A phenylalanine flanked by acidic residues, on a loop of ribose-5-phosphate isomerase B, marks the site addressed by this 69-residue minibinder. Nothing here is measured by experiment: structures and binding effects alike are computational predictions.

Target: MKIYIGTDHAGFELKEELKSFLESLGCKVKDMGAYEFDETDDYPDFIWPVVKSVAEDISRGLDTRGIVIGGSGQGEAIVANKVRGIRAAVVYDEYSAKMSREHNDANIISLGNRTLTIDKAKALVKIWLETPFSNEERHKRRIEKIKKLENDNL

Starting binder: KLKEPDKNSPEYFRDVAAFREINRLKRAGDYEGARRLLLELLAVTRIRAFFKSAEHMLARVEEKIRAQQ

A model of the two together, with the target as the first chain:
């Protein structure tokens, strides 16, 4: 599985730790930055390239996901969900990690460096990677409604 | 010797202050000054992510210096 990853300065340390962790799981990691610590950077500059790359790969049928990181993870999820084909979920506990997949088929997760320890973030990422979409009809139907809204408005 | 960051440690604040000055010098076009501080930071930082950032920044700053020669 290919994973695009990105953050501004707020998630800088967590991004580096997750890269090593994902590689140890056999993932192909594409680091989209930031590469240089700069307190004055703006998260959309680093999140957008991650999200666009994931969306492009998915549109071609590739097995690709993304991880975006910030202080709380909220703005990063907002940016990610502006891109057609993306379902980004904020993940902060085991339940949100499982539901991001089982019910919502999330192709991007957003993590908060201020709210998660490094070990907790690794555990949640592993759950998200290992939890399949349930394929239940009600969840498929709801996702199709989301896709229709995207097509009508994005 | 590299370790997980402790955002409340004096070590963390020292390294962040160093990056702040390095970035100020880069924006001012003082790449020689930035290089000097990056070498100092690489010698003292114990934070893995900051070491990696400083290495990346140093390579970019040295490219800028060579481009001016």
């Amino acid at each position: 599985m290919k994973i695009y990853i990105g953050t501004d300065h707020a998630g800088f340390e967590l991004k580096e730790e997750l890269k090593s962790f994902l590689e140890s799981l056999g993932c192909k990691v594409k680091d989209m930055g930031a590469y240089e610590f700069d307190e004055t950077d703006d998260y959309p500059d680093f999140i957008w390239p991650v999200v666009k790359s994931v969306a492009e790969d998915i549109s071609r049928g590739l097995d690709t996901r993304g991880i975006v990181i910030g202080g709380s993870g909220q703005g990063e999820a907002i940016v990610a969900n502006k891109v057609r084909g993306i379902r980004a979920a904020v993940v902060y506990d085991e339940y949100s990690a499982k539901m991001s997949r089982e019910h919502n088929d999330a192709n991007i997760i957003s993590l908060g460096n201020r709210t998660l320890t490094i070990d907790k973030a690794k555990a949640l990422v592993k759950i998200w990677l290992e939890t399949p979409f349930s394929n239940e009809e009600r969840h498929k139907r709801r996702i199709e409604k989301i896709k229709k809204l995207e097509n009508d408005n994005l | 010797k590299l370790k997980e960051p402790d955002k409340n440690s004096p070590e963390y604040f020292r390294d962040v202050a160093a990056f702040r000055e390095i970035n100020r010098l880069k924006r001012a076009g003082d790449y020689e000054g930035a290089r000097r501080l990056l070498l100092e930071l690489l010698a003292v930082t114990r934070i893995r992510a900051f070491f990696k950032s400083a290495e990346h920044m140093l390579a970019r700053v040295e490219e800028k210096i060579r481009a001016q020669q």

That phenylalanine is the target's F37, and the binder meets it with helices 1 and 3. Every mutation below is in the binder. Each variant is built on the current lead, initially the starting binder, and compared with it.

## Positions 16 and 27

Is a variant with V to H at position 16 and R to E at position 27 a stronger or a weaker binder? A much weaker one, by prediction, with no reliable bound structure. In helix 1, V16 packs against the target's F37 and E39, while R27 grazes its D38 and T40. Histidine may fit poorly, and glutamate may repel the acidic loop.

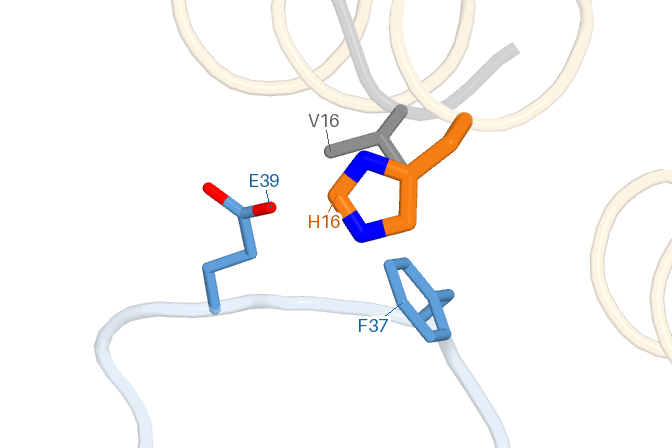
V to H at position 16 beside target F37 and E39, with old side chains gray, new ones orange and target residues blue. The close-ups each come from a single predicted structure, whose polar contacts are dashed; the text counts only contacts that most of the models share.

## Positions 19, 20 and 52

Do F to L at position 19, R to F at position 20 and K to Y at position 52 strengthen or weaken the complex? They are predicted to weaken it greatly, leaving its geometry uncertain. F19 rests against target F37, while R20 and K52 form salt bridges with target E39 and E16. Uncharged aromatic rings cannot replace those bridges.

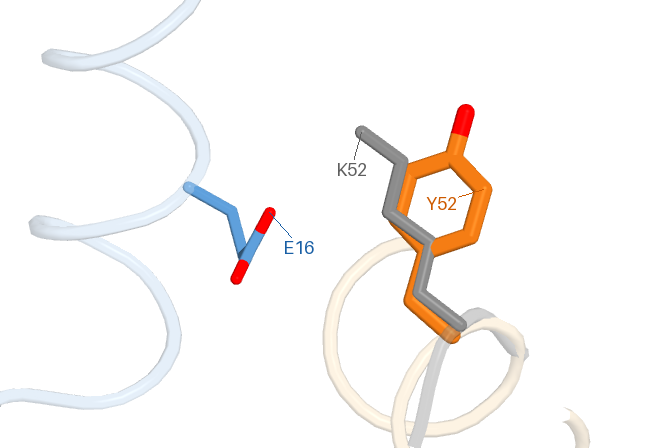
K to Y at position 52 near target E16, overlaid on the earlier design's pose.

## Positions 16, 49 and 51

Do V to L at position 16, A to V at position 49 and F to R at position 51 hold the target more firmly? No, less firmly in the prediction, and no dependable pose emerges. A49 in helix 3 nestles against target F12, E13 and E16, whereas F51 has no lasting contact. Extra bulk at 16 or 49 may crowd the interface.

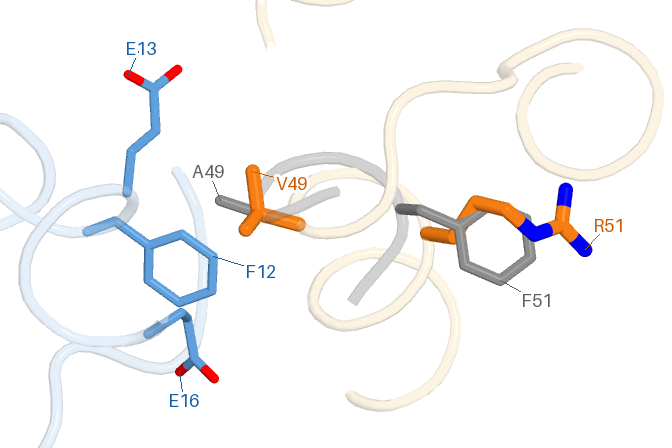
A to V at position 49 and F to R at position 51, with target F12, E13 and E16.

## Positions 48, 53 and 57

Is it true that R to Q at position 48, S to M at position 53 and M to V at position 57 impair recognition? True: predicted binding falls sharply, and the binder's placement is unclear. In helix 3, R48 pairs with target E17 and hydrogen-bonds to target S20. S53 touches target F12 and hydrogen-bonds to the F37 backbone, while M57 lies against target E36. Lost charge and a lost hydroxyl could both contribute.

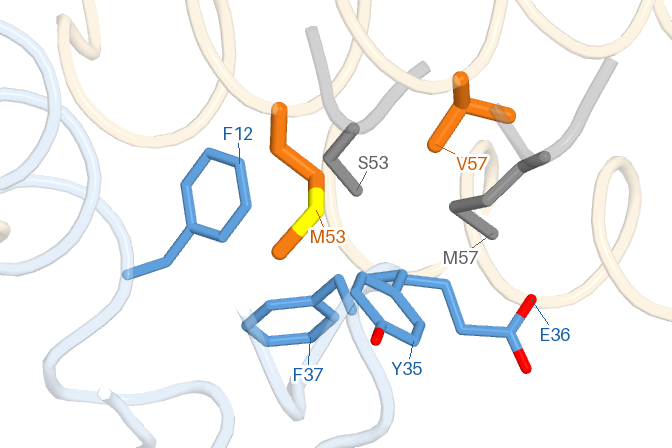
S to M at position 53 and M to V at position 57, with target F12, Y35, E36 and F37.

## Positions 48 and 57

Suppose R to N at position 48 and M to L at position 57 are introduced: what happens? Binding is expected to weaken, with no trustworthy pose. Asparagine cannot form a salt bridge with target E17, and branched leucine may fit target E36 less well than flexible methionine.

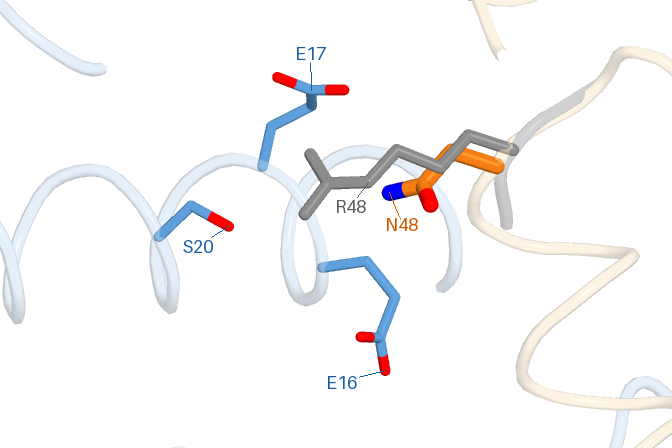
R to N at position 48, with target E16, E17 and S20.

## Positions 12 and 49

Do Y to S at position 12 and A to V at position 49 leave binding unchanged? No, predicted binding goes down. Valine keeps alanine's packing partners, but serine loses the hydrogen bond from Y12 in helix 1 to target E13. The binder's E4 also comes near E13, a possible repulsion.

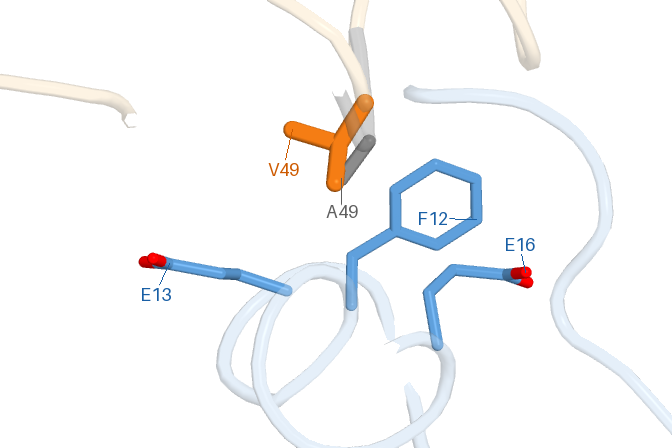
A to V at position 49, with target F12, E13 and E16.

## Positions 7, 52 and 56

Do K to P at position 7, K to W at position 52 and H to D at position 56 make a stronger or a weaker binder? A far weaker one, as modelled, without a settled pose. K7 only brushes the target, but K52 pairs with target E16, and H56 lies against target Y35 and E36. Removing lysines and adding aspartate probably suits this acidic surface badly.

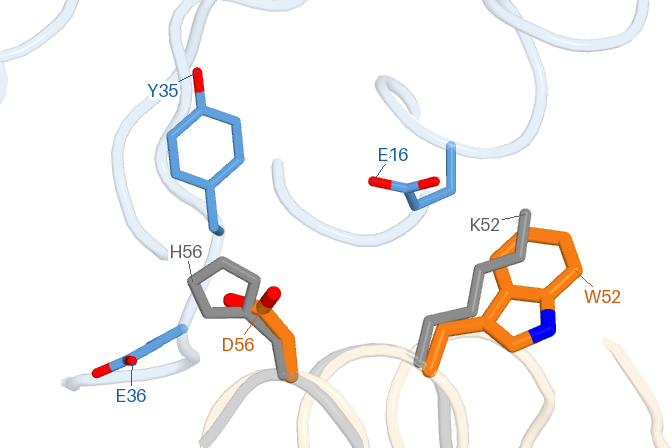
H to D at position 56 and K to W at position 52, overlaid on the earlier pose, with target E16, Y35 and E36.

## Positions 4, 7 and 19

Do E to L at position 4, K to R at position 7 and F to Y at position 19 strengthen or weaken the complex? They are predicted to strengthen it, and this variant becomes the current lead. In the N-terminal loop, L4 packs against target E17, where E4 touched target I118. R7 gains a salt bridge with target E13, though it also nears the positive R114. Y19 keeps a ring against target F37. Better charge matching may help, but no single mutation can be credited.

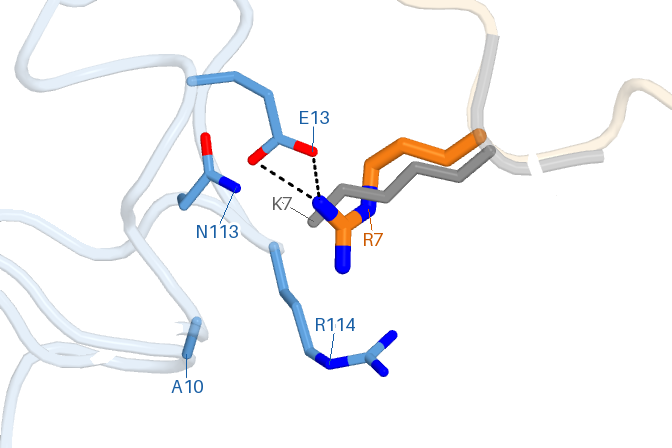
K to R at position 7, with target A10, E13, N113 and R114.

## Positions 4 and 5

Do L to V at position 4 and P to A at position 5 hold the target more firmly? Yes, by prediction, and both carry forward. V4 touches target I118 as well as E17, while A5 keeps proline's contact with target E13. The loop may settle more comfortably without the rigid proline.

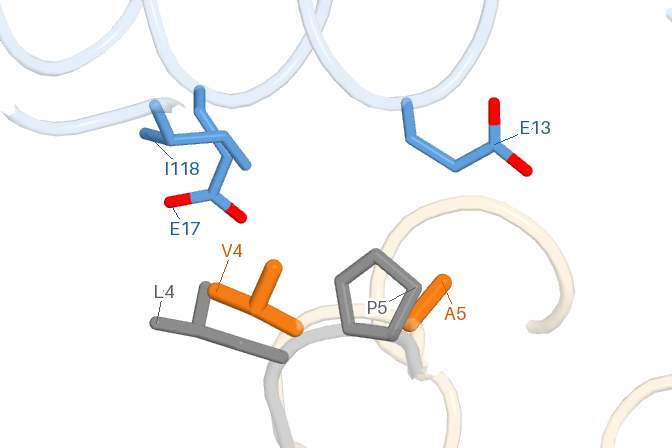
L to V at position 4 and P to A at position 5, with target E13, E17 and I118.

## Positions 5, 20 and 49

Is it true that A to V at position 5, R to N at position 20 and A to D at position 49 impair recognition? True, and severely in the prediction, which finds no convincing pose. Valine adds bulk beside target E13, and asparagine gives up the bridge to target E39. Aspartate likely meets repulsion from target E13 and E16.

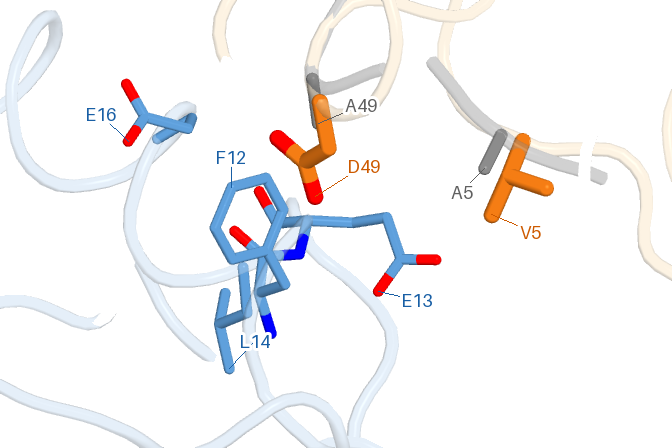
A to D at position 49 and A to V at position 5, overlaid on the earlier pose, with target F12, E13, L14 and E16.

## Positions 12, 20 and 49

What happens with Y to A at position 12, R to K at position 20 and A to S at position 49? Binding is expected to drop steeply. The hydrogen bond to target E13 disappears, K20 touches target E39 without a salt bridge, and S49 loses target E16. The binder's V16 and N23 also lose packing against the acidic loop, so keeping a positive charge at 20 does not preserve this interface.

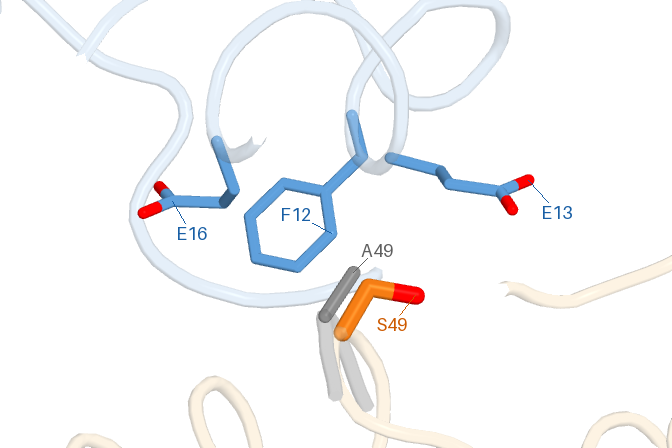
A to S at position 49, with target F12, E13 and E16.

## Position 23

Does N to S at position 23 leave binding unchanged? No, computed binding declines. N23 in helix 1 hydrogen-bonds to the target's F37 backbone and packs against its D38. Serine, apparently too short, does neither, and the binder's V16 loses touch with target E39.

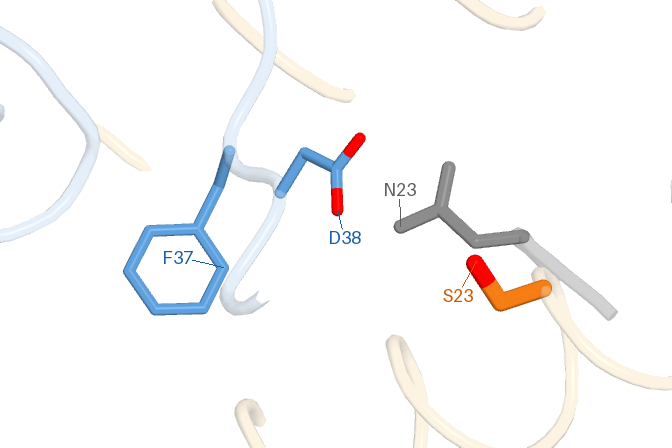
N to S at position 23, with target F37 and D38.

## Positions 1 and 4

Do K to Q at position 1 and V to L at position 4 give a stronger or a weaker binder? A stronger one, by prediction, and it becomes the current lead. Neither residue at position 1 makes steady contact. L4 reaches target E13 as well as E17 and I118, while A5 loses its packing there. The earlier gain with valine may therefore owe more to the accompanying alanine, though neither mutation is isolated.

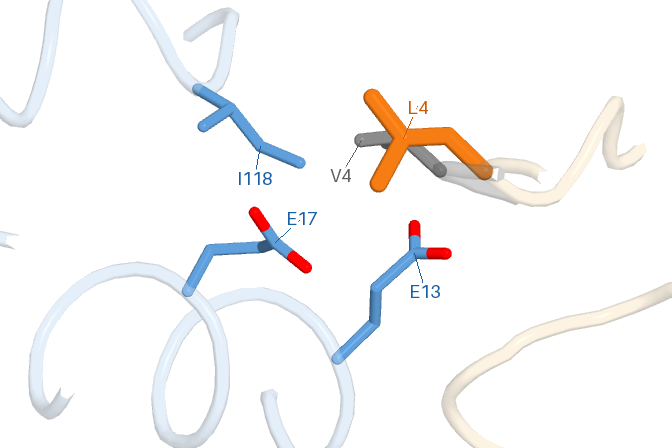
V to L at position 4, with target E13, E17 and I118.

## Positions 50 and 53

Do F to Y at position 50 and S to K at position 53 strengthen or weaken the complex? They weaken it greatly in the model, and no reliable pose remains. F50 packs against target F37, and S53 tucks beside target F12 and E36 while bonding to the F37 backbone. Lysine, like methionine earlier, may be too long here.

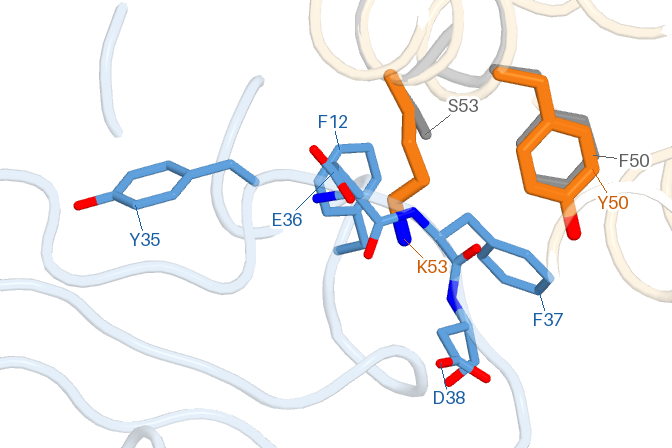
S to K at position 53 and F to Y at position 50, overlaid on the earlier pose, with target F12, Y35, E36, F37 and D38.

## Position 51

Does F to V at position 51 hold the target more firmly? Yes, predicted binding improves, and the mutation is kept. Neither side chain at this helix 3 position steadily touches the target, so contacts do not explain the gain.

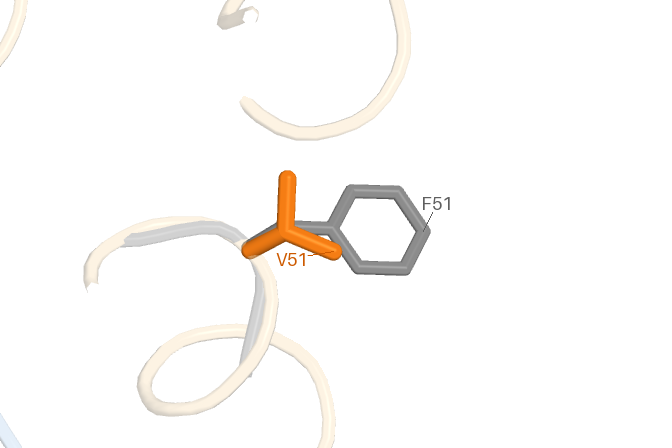
F to V at position 51, with no target residue near enough to draw.

## Position 7

Is it true that R to A at position 7 impairs recognition? True, according to the prediction. In the current lead, R7 sits near the like-charged target R114, and alanine makes no lasting contact. This does not explain the loss, although arginine's earlier bridge to target E13 suggests a useful attraction.

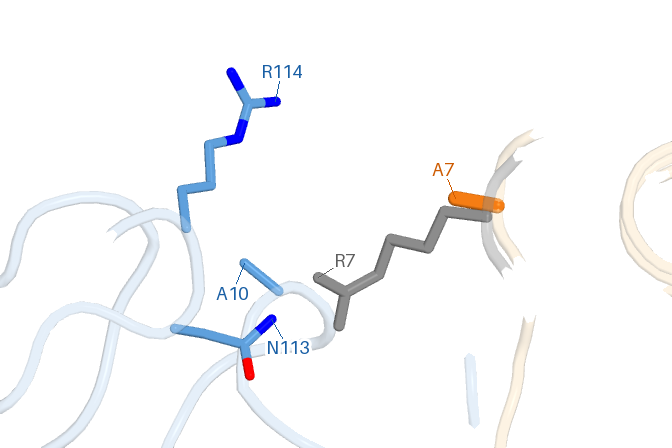
R to A at position 7, with target A10, N113 and R114.

## Positions 16, 27 and 50

What happens with V to A at position 16, R to Q at position 27 and F to Y at position 50? Binding is expected to weaken greatly. A16 loses target F37 and only grazes E39, while Q27 gives up the salt bridge R27 now makes with target D38. Y50 still meets F37, but the binder's L4 loses target E17. Lost packing and charge probably combine.

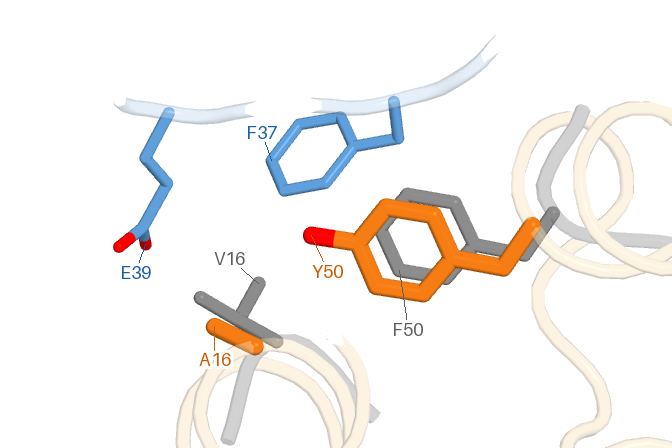
V to A at position 16 and F to Y at position 50, with target F37 and E39.

## What this target wants

The best design is the position 51 valine variant, which differs from the start by Q1, L4, A5, R7, Y19 and V51. Its predicted binding is far better than the start's, and its interface is modelled with confidence.

Final binder: QLKLADRNSPEYFRDVAAYREINRLKRAGDYEGARRLLLELLAVTRIRAFVKSAEHMLARVEEKIRAQQ

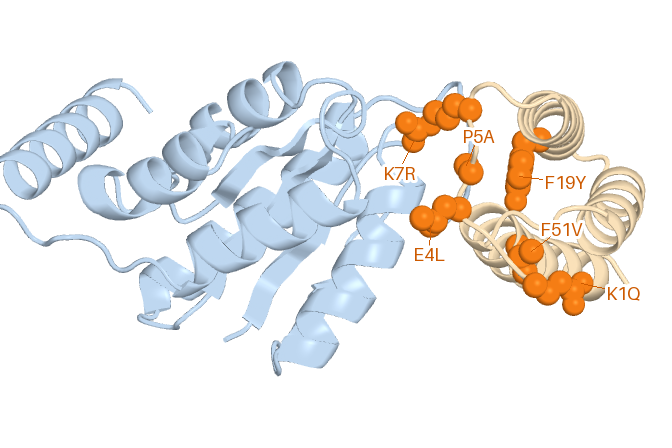
The final complex, with the target pale blue, the binder pale orange and side chains that differ from the start as orange spheres.

The predictions favor surrounding target F37 with the binder's V16 and aromatic rings at 19 and 50, while N23 and S53 hydrogen-bond to its backbone. Positive side chains answer the acidic surface: binder R20, K26, R27, R48 and K52 pair with target E39, E36, D38, E17 and E16, respectively. Binder H56 and M57 also cover target E36. Near target F12 and E13, the predictions favor a small alanine at binder position 49, and toward target I118, a nonpolar side chain at position 4.

Single mutations argue against shortening N23 or R7 and support valine over phenylalanine at 51. The remaining cautions rest on combined mutations: avoid adding acids or removing salt bridges at this surface, enlarging positions 49 and 53, shrinking Y12, or replacing V16.